Side-chain swaps in a nanobody designed against an SRPBCC family protein

The target was an SRPBCC family protein from the Terrabacteria group. The site combined a largely hydrophobic helical surface with nearby strands and loops carrying aromatic, aliphatic and charged side chains.

Target sequence: MAAIRESIEIERRPEDVFAYLDALARHGEWQQSIVSVQVAGDTPTKVGTRATETRRVGGRQQAVTYEITEHNPPRSFAFRGIDGPIRPVGRGTVEPLGDGSRSRLTLELDFEGHGIGKLLRPMVVRQARKQVPQDHQRLKQRLESGAA

Starting nanobody: EVQLVESGGGVVQPGGSLRLSCAASGFTFSENVMHWVRQAPGKGPEWVSSISASGSETLYADSVKGRFTISRDNSKNTLYLQMNSLRPEDTALYYCARTIVSLLGGGFISFEINYSSQGTLVTVSS

The predicted pose of the binder on its target:
Amino acid sequence: MAAIRESIEIERRPEDVFAYLDALARHGEWQQSIVSVQVAGDTPTKVGTRATETRRVGGRQQAVTYEITEHNPPRSFAFRGIDGPIRPVGRGTVEPLGDGSRSRLTLELDFEGHGIGKLLRPMVVRQARKQVPQDHQRLKQRLESGAA
Amino acid sequence: EVQLVESGGGVVQPGGSLRLSCAASGFTFSENVMHWVRQAPGKGPEWVSSISASGSETLYADSVKGRFTISRDNSKNTLYLQMNSLRPEDTALYYCARTIVSLLGGGFISFEINYSSQGTLVTVSS
Repeated sequence: MAAIRESIEIERRPEDVFAYLDALARHGEWQQSIVSVQVAGDTPTKVGTRATETRRVGGRQQAVTYEITEHNPPRSFAFRGIDGPIRPVGRGTVEPLGDGSRSRLTLELDFEGHGIGKLLRPMVVRQARKQVPQDHQRLKQRLESGAA
Repeated sequence: EVQLVESGGGVVQPGGSLRLSCAASGFTFSENVMHWVRQAPGKGPEWVSSISASGSETLYADSVKGRFTISRDNSKNTLYLQMNSLRPEDTALYYCARTIVSLLGGGFISFEINYSSQGTLVTVSS
């Protein structure tokens, strides 16, 4: 069972929602701490695609890398972190609502702890439960305003 | 205001023991992973030990494993380090530290071990 399961309804078609999520280089538009994103290899996104995100944390910059492990547009995707002591394991689904003009985005997220990361997992889960809904609200706002 | 105040340092002979304490305030101590870090004269900081928020899990640097014991009392907001079989190379300024976790978005996490500049001095000498 995933440590976090969050859903949000978005007034856009699943194809529009998924396409924006799939634009890995644009994640800084709705995730506040991202300074830059570098996607390795081919475009478009597929299983095995890796992205390295540089983020500002407390006046420092840190790079984190993840890999796409499932990619079934416009319905589902999955990813895992591949470096550091705390590595996310996530899966997202985009379900059509009503006549297909709206969507439900659901993220299931957990974390693998390595070394000191095992001790940190509960703090990380607690923080993620607070912040994931905030990130998703920003995502929703961008998609619904046409800025995406 | 976050405060971490260390005490219990002193001068001890090789083979001796000391118990360090750290009084914490200004944050929810029981929800934080805590650490001991030391800095020997002329050297950079060295991680010593960590303990989970509940106190149920601990980690130690190889150099202190079997000799040092980290513990905590969440009802008193206090972290401890029991140091046994002390050696001259354990001579250092000892700091307690907390973890600051920052969620980077998309499920990614950064963390930082954050400590004060105070510390408590342990000197192991004949």

All structures and outcomes here came from computational prediction, and none was measured. Numbering is sequential along each chain, with no antibody scheme. Each step was compared with the reference, meaning the best design up to that point.

The first step was G107T in the binder's CDR3, where glycine had only grazed target P88, L109 and F111. Against the reference, the swap likely lost heavily on binding. No reliable pose emerged, so contacts could not explain the loss, though the loop as it stood may have had trouble accommodating a branched side chain. The swap was dropped.

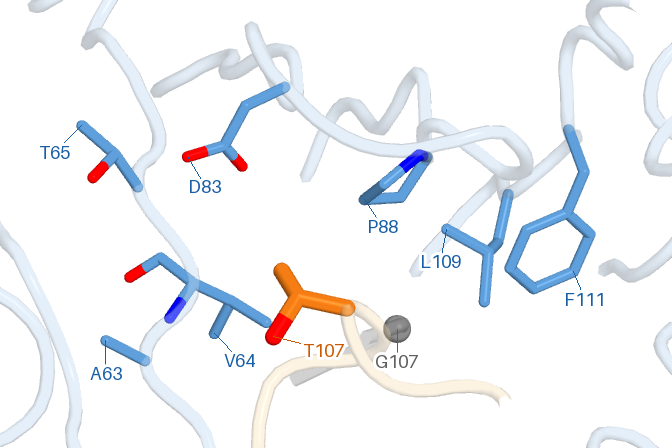
G107T laid onto the earlier pose near target P88, L109 and F111, with the old residue gray, the new one orange and target residues blue. Only one of the repeated predictions is pictured each time, with dashes for its possible hydrogen bonds; a bond that most other predictions lack is treated as absent in the text.

Next came S50M with I51F, at the start of CDR2. The serine had lightly brushed target I116 and L119, and the isoleucine only L119. When the pair was introduced, predicted binding declined sharply, and the binder could not be placed with confidence. Added bulk was a plausible cause, but this step could not separate the swaps. Neither was kept.

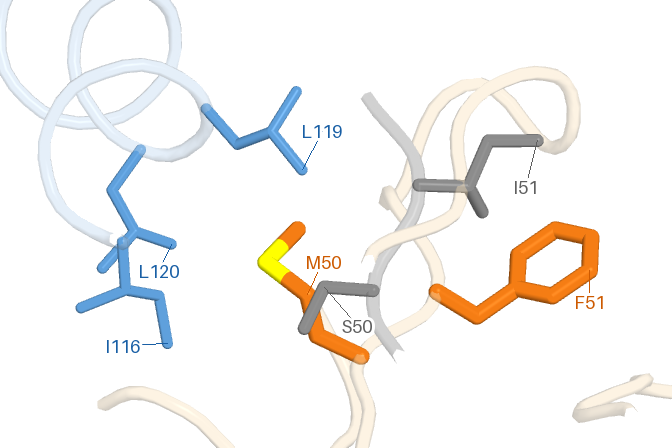
S50M and I51F near target I116, L119 and L120.

Another step combined L59D, just after CDR2, with L103I in CDR3. Binder L59 had rested on target I116 and L119, and binder L103 on target Q127 and Q131. Following these swaps, the nanobody was predicted to bind far more weakly, again without a trustworthy pose. A carboxylate against hydrophobic side chains could be costly, although the isoleucine might also have contributed. Both leucines stayed.

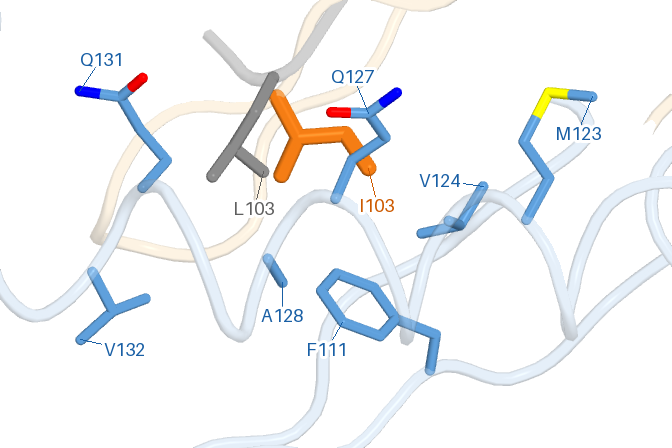
L103I among target F111, V124, Q127, A128 and Q131.

G106P and G107T were then made together. Binder G106 had formed a backbone hydrogen bond to target Q31, while G107 had only its faint contacts. Against the reference, the pair likely won on binding, and it was carried forward. The new T107 hydrogen-bonded to target E53 and lay against Y66 and F79, suiting a side chain with both a hydroxyl and a methyl. The proline made only light contacts, and the loop gave up backbone hydrogen bonds, including those to target Q31 and S33. Since G107T alone had fared badly, proline probably shaped the loop so that threonine could fit. Proline was never tested alone, so its own share remained unknown.

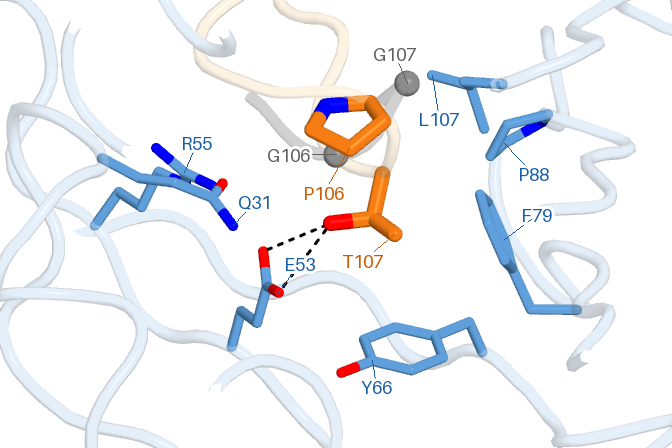
G106P and G107T with target Q31, E53, Y66 and F79.

In CDR1, V33I replaced a valine that had nestled against target L119, L120 and M123. When it was introduced, modelled binding declined. The pose shifted, with isoleucine meeting target M123 and V124 and making a backbone hydrogen bond to Q127, while binder E31 lost its backbone bond to target R126. Apparently even a little extra bulk disturbed the fit on the helical surface. Valine stayed.

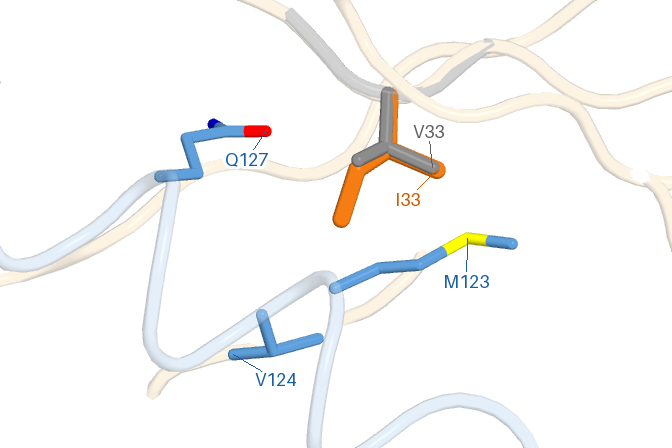
V33I with the old binder laid onto the new pose, beside target M123, V124 and Q127.

The next swap was F111I in the binder's CDR3, where phenylalanine had contacted target P85 and L120. Following it, the nanobody was expected to bind more strongly, and this became the reference. Isoleucine kept target L120 and traded P85 for I86. A smaller aliphatic group may have fitted between those side chains better than a flat ring.

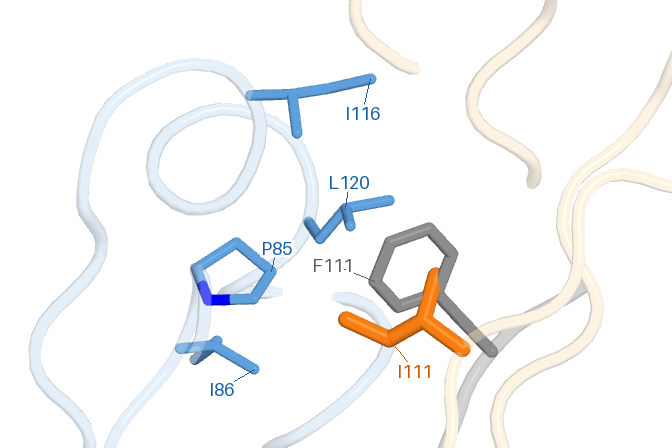
Binder swap F111I with target P85, I86, I116 and L120.

L104K changed a CDR3 leucine that had leaned on target R55 and made a backbone hydrogen bond to it. Against the reference, it likely came out ahead on binding and was kept. Lysine preserved both interactions, while binder P106 settled onto target F79 and L109, and binder L103 and F108 lost contact with target Q131 and E53, respectively. Lysine beside arginine offers no charge attraction, so the benefit may have come from a small rearrangement of the loop.

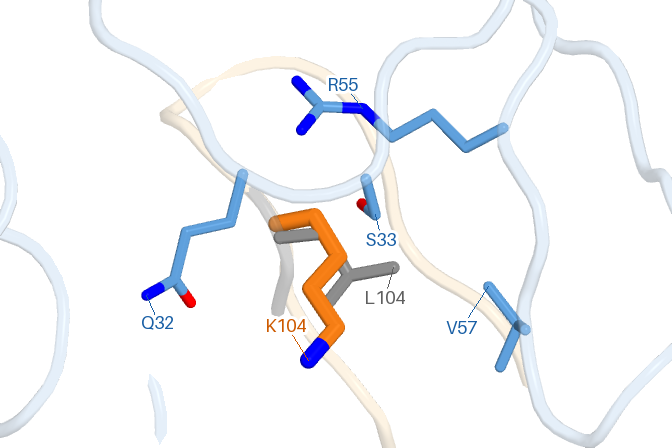
L104K near target Q32, S33, R55 and V57.

Next door, L103V shortened a side chain that had touched target F111, Q127 and A128. With this swap in place, predicted binding improved, giving a new reference. Valine retained target Q127 and A128, exchanged F111 for V124, and added a backbone hydrogen bond to Q127. The shorter side chain probably let the binder's main chain approach the helix.

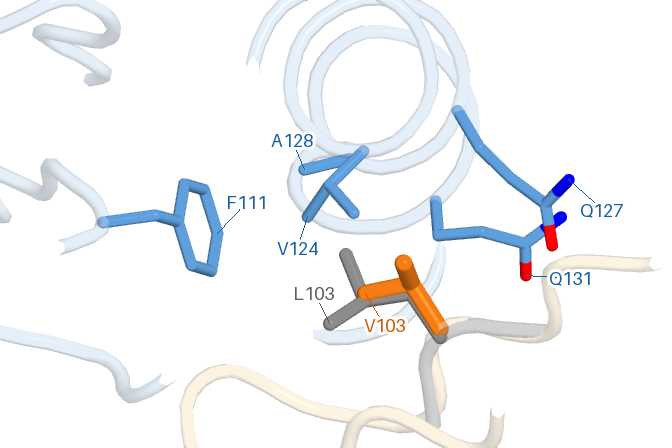
L103V with target F111, V124, Q127 and A128.

I51F was then tried alone, at a position with only glancing contact to target L119. Following the swap, the nanobody was computed to bind far more weakly, so isoleucine stayed. Phenylalanine hardly reached L119 either, and the only gain was binder S110 against target V57. The contacts did not explain the loss; the ring may have strained the nanobody's own packing beneath CDR2.

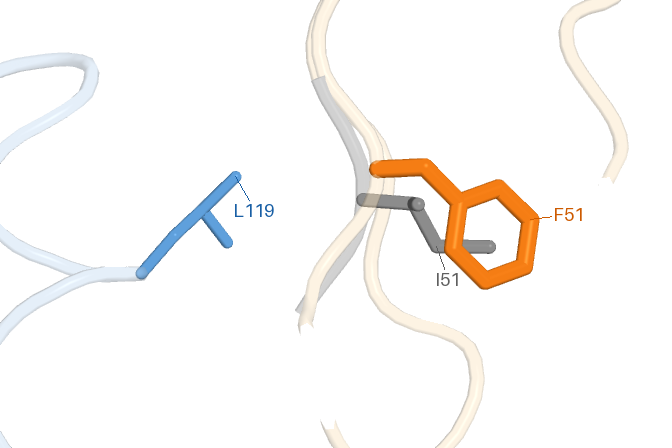
I51F near target L119.

N32W put a large ring in CDR1, where asparagine had lain against target M123. Compared with the reference, it likely lost on binding and was set aside. Tryptophan still met only M123. Despite some new CDR3 contacts, binder T99 left target M123, G105 lost its backbone bond to target D135, and P106 left target F79. The bulk may have nudged CDR3 out of position.

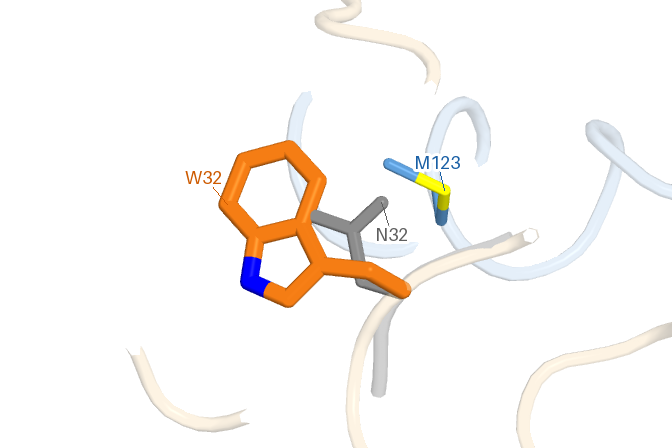
N32W beside target M123.

S102T added a methyl to a CDR3 serine that had skimmed target V57 and Q127. When it was introduced, predicted binding held about steady. Threonine made firmer contact with V57, which seemingly added little, and the reference kept serine.

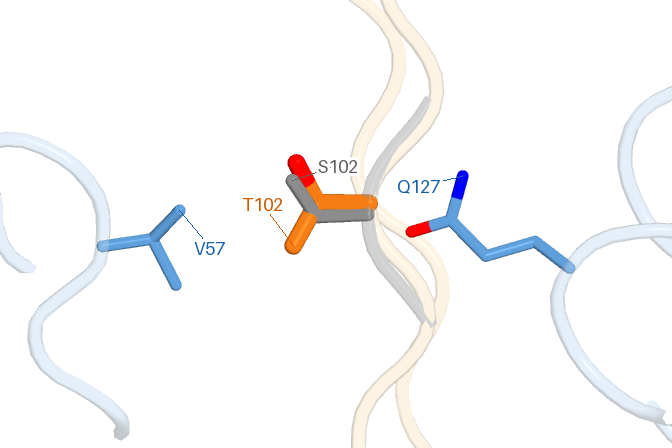
S102T with target V57 and Q127.

N32P returned to the CDR1 asparagine resting on target M123. Following this swap, the nanobody was expected to bind more weakly, and it was not kept. Proline scarcely reached M123, and binder I111 moved from target I86 to P85. As with tryptophan, binder G105 and P106 lost their hold on target D135 and F79. Similar losses from such different residues suggested that asparagine helped CDR1 support the placement of CDR3.

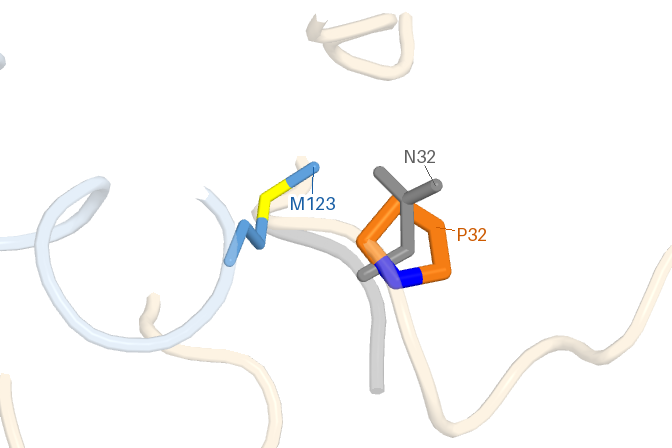
N32P beside target M123.

V33L revisited the valine seated on target L119, L120 and M123. Against the reference, it likely lost on binding by a wide margin and was discarded. Leucine kept L119 and L120, but both it and binder T99 lost target M123, and binder I111 lost target I86. Together with V33I, this implied a space sized for valine, where a larger hydrophobic group got in the way.

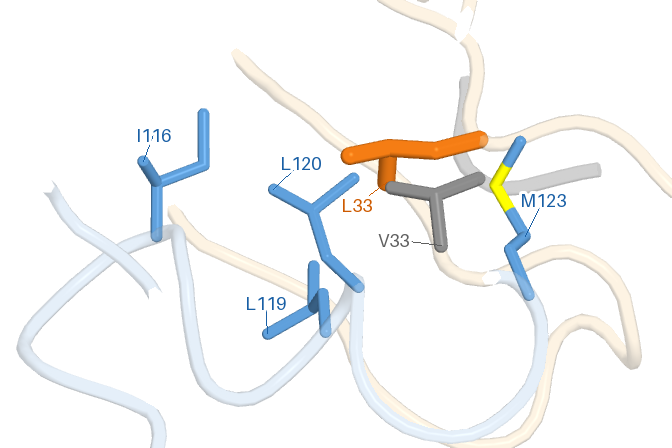
V33L with target I116, L119, L120 and M123.

G105E placed an acid at the CDR3 glycine whose backbone had bonded to target D135. When it went in, modelled binding declined steeply, so glycine stayed. Glutamate kept that bond and reached target W30 and Q31, but its charge sat close to the likewise negative D135. Binder V101 and V103 also lost their backbone bonds to target Q127. Repulsion, perhaps with the loss of glycine's flexibility, probably outweighed the added packing.

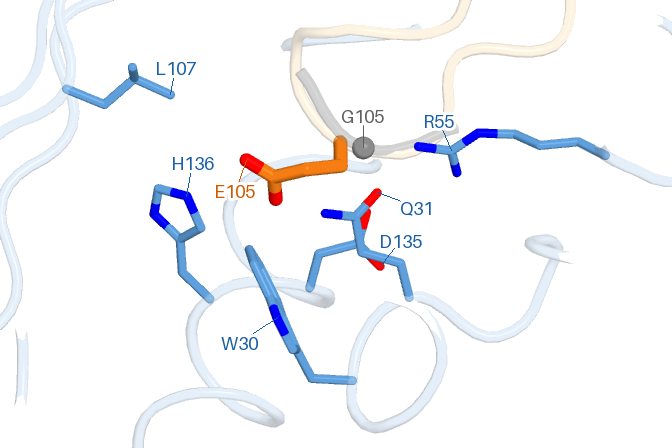
G105E among target W30, Q31, R55 and D135.

S50Y enlarged the serine at the start of CDR2 that had just brushed target I116 and L119. Following the swap, the nanobody was predicted to bind far more weakly, and serine was retained. Tyrosine pressed against both target residues, but binder L59 lost them, and binder V33 lost target M123. The ring seemed to have made its contacts by displacing useful ones.

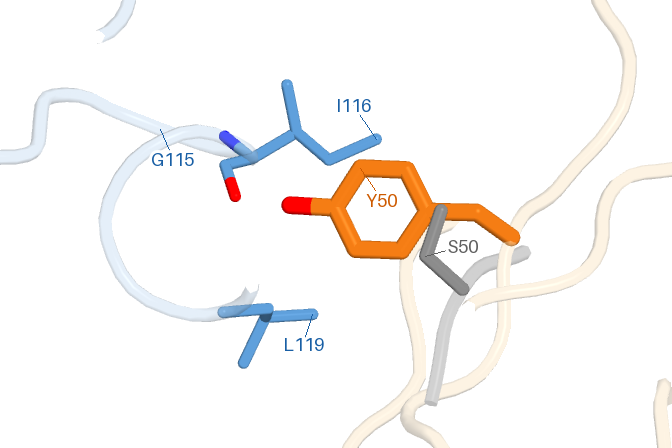
S50Y near target G115, I116 and L119.

The best design overall carried L103V, L104K, G106P, G107T and F111I. It had a confidently modelled interface and was predicted to bind far better than the starting nanobody.

Final sequence: EVQLVESGGGVVQPGGSLRLSCAASGFTFSENVMHWVRQAPGKGPEWVSSISASGSETLYADSVKGRFTISRDNSKNTLYLQMNSLRPEDTALYYCARTIVSVKGPTFISIEINYSSQGTLVTVSS

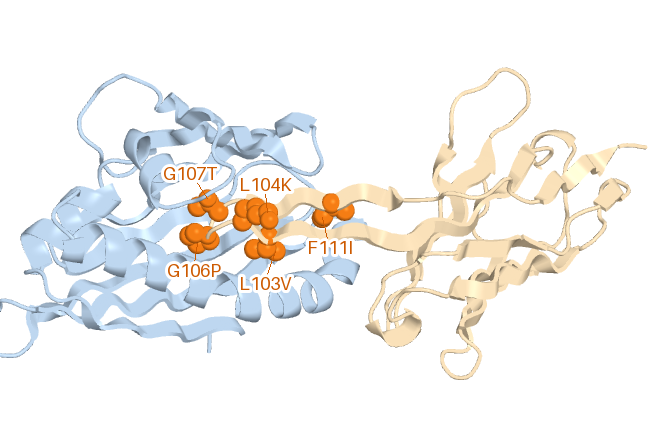
The whole final complex, with the target pale blue, the binder pale orange and side chains that differ from the start as orange spheres.

On the target's helical surface, the predictions favored modest side chains that packed closely. Binder V33, L59 and T99 covered the patch formed by target I116, L119, L120 and M123, helped by binder N32. Binder V101 and V103 met target V124 and made backbone bonds to Q127, while aliphatic binder I109 and I111 reached target I86.

Toward the strands, they favored a CDR3 with lysine at 104 along target R55, glycine at 105 beside target D135, and proline at 106 paired with threonine at 107 to engage target E53, Y66 and F79. Aromatic binder F108 covered target R55, V57, Q62 and V64. The predictions argued against extra bulk at binder positions 33, 50 and 51, tryptophan or proline at 32, an acid at 105 and possibly at 59, and threonine at 107 without the proline before it.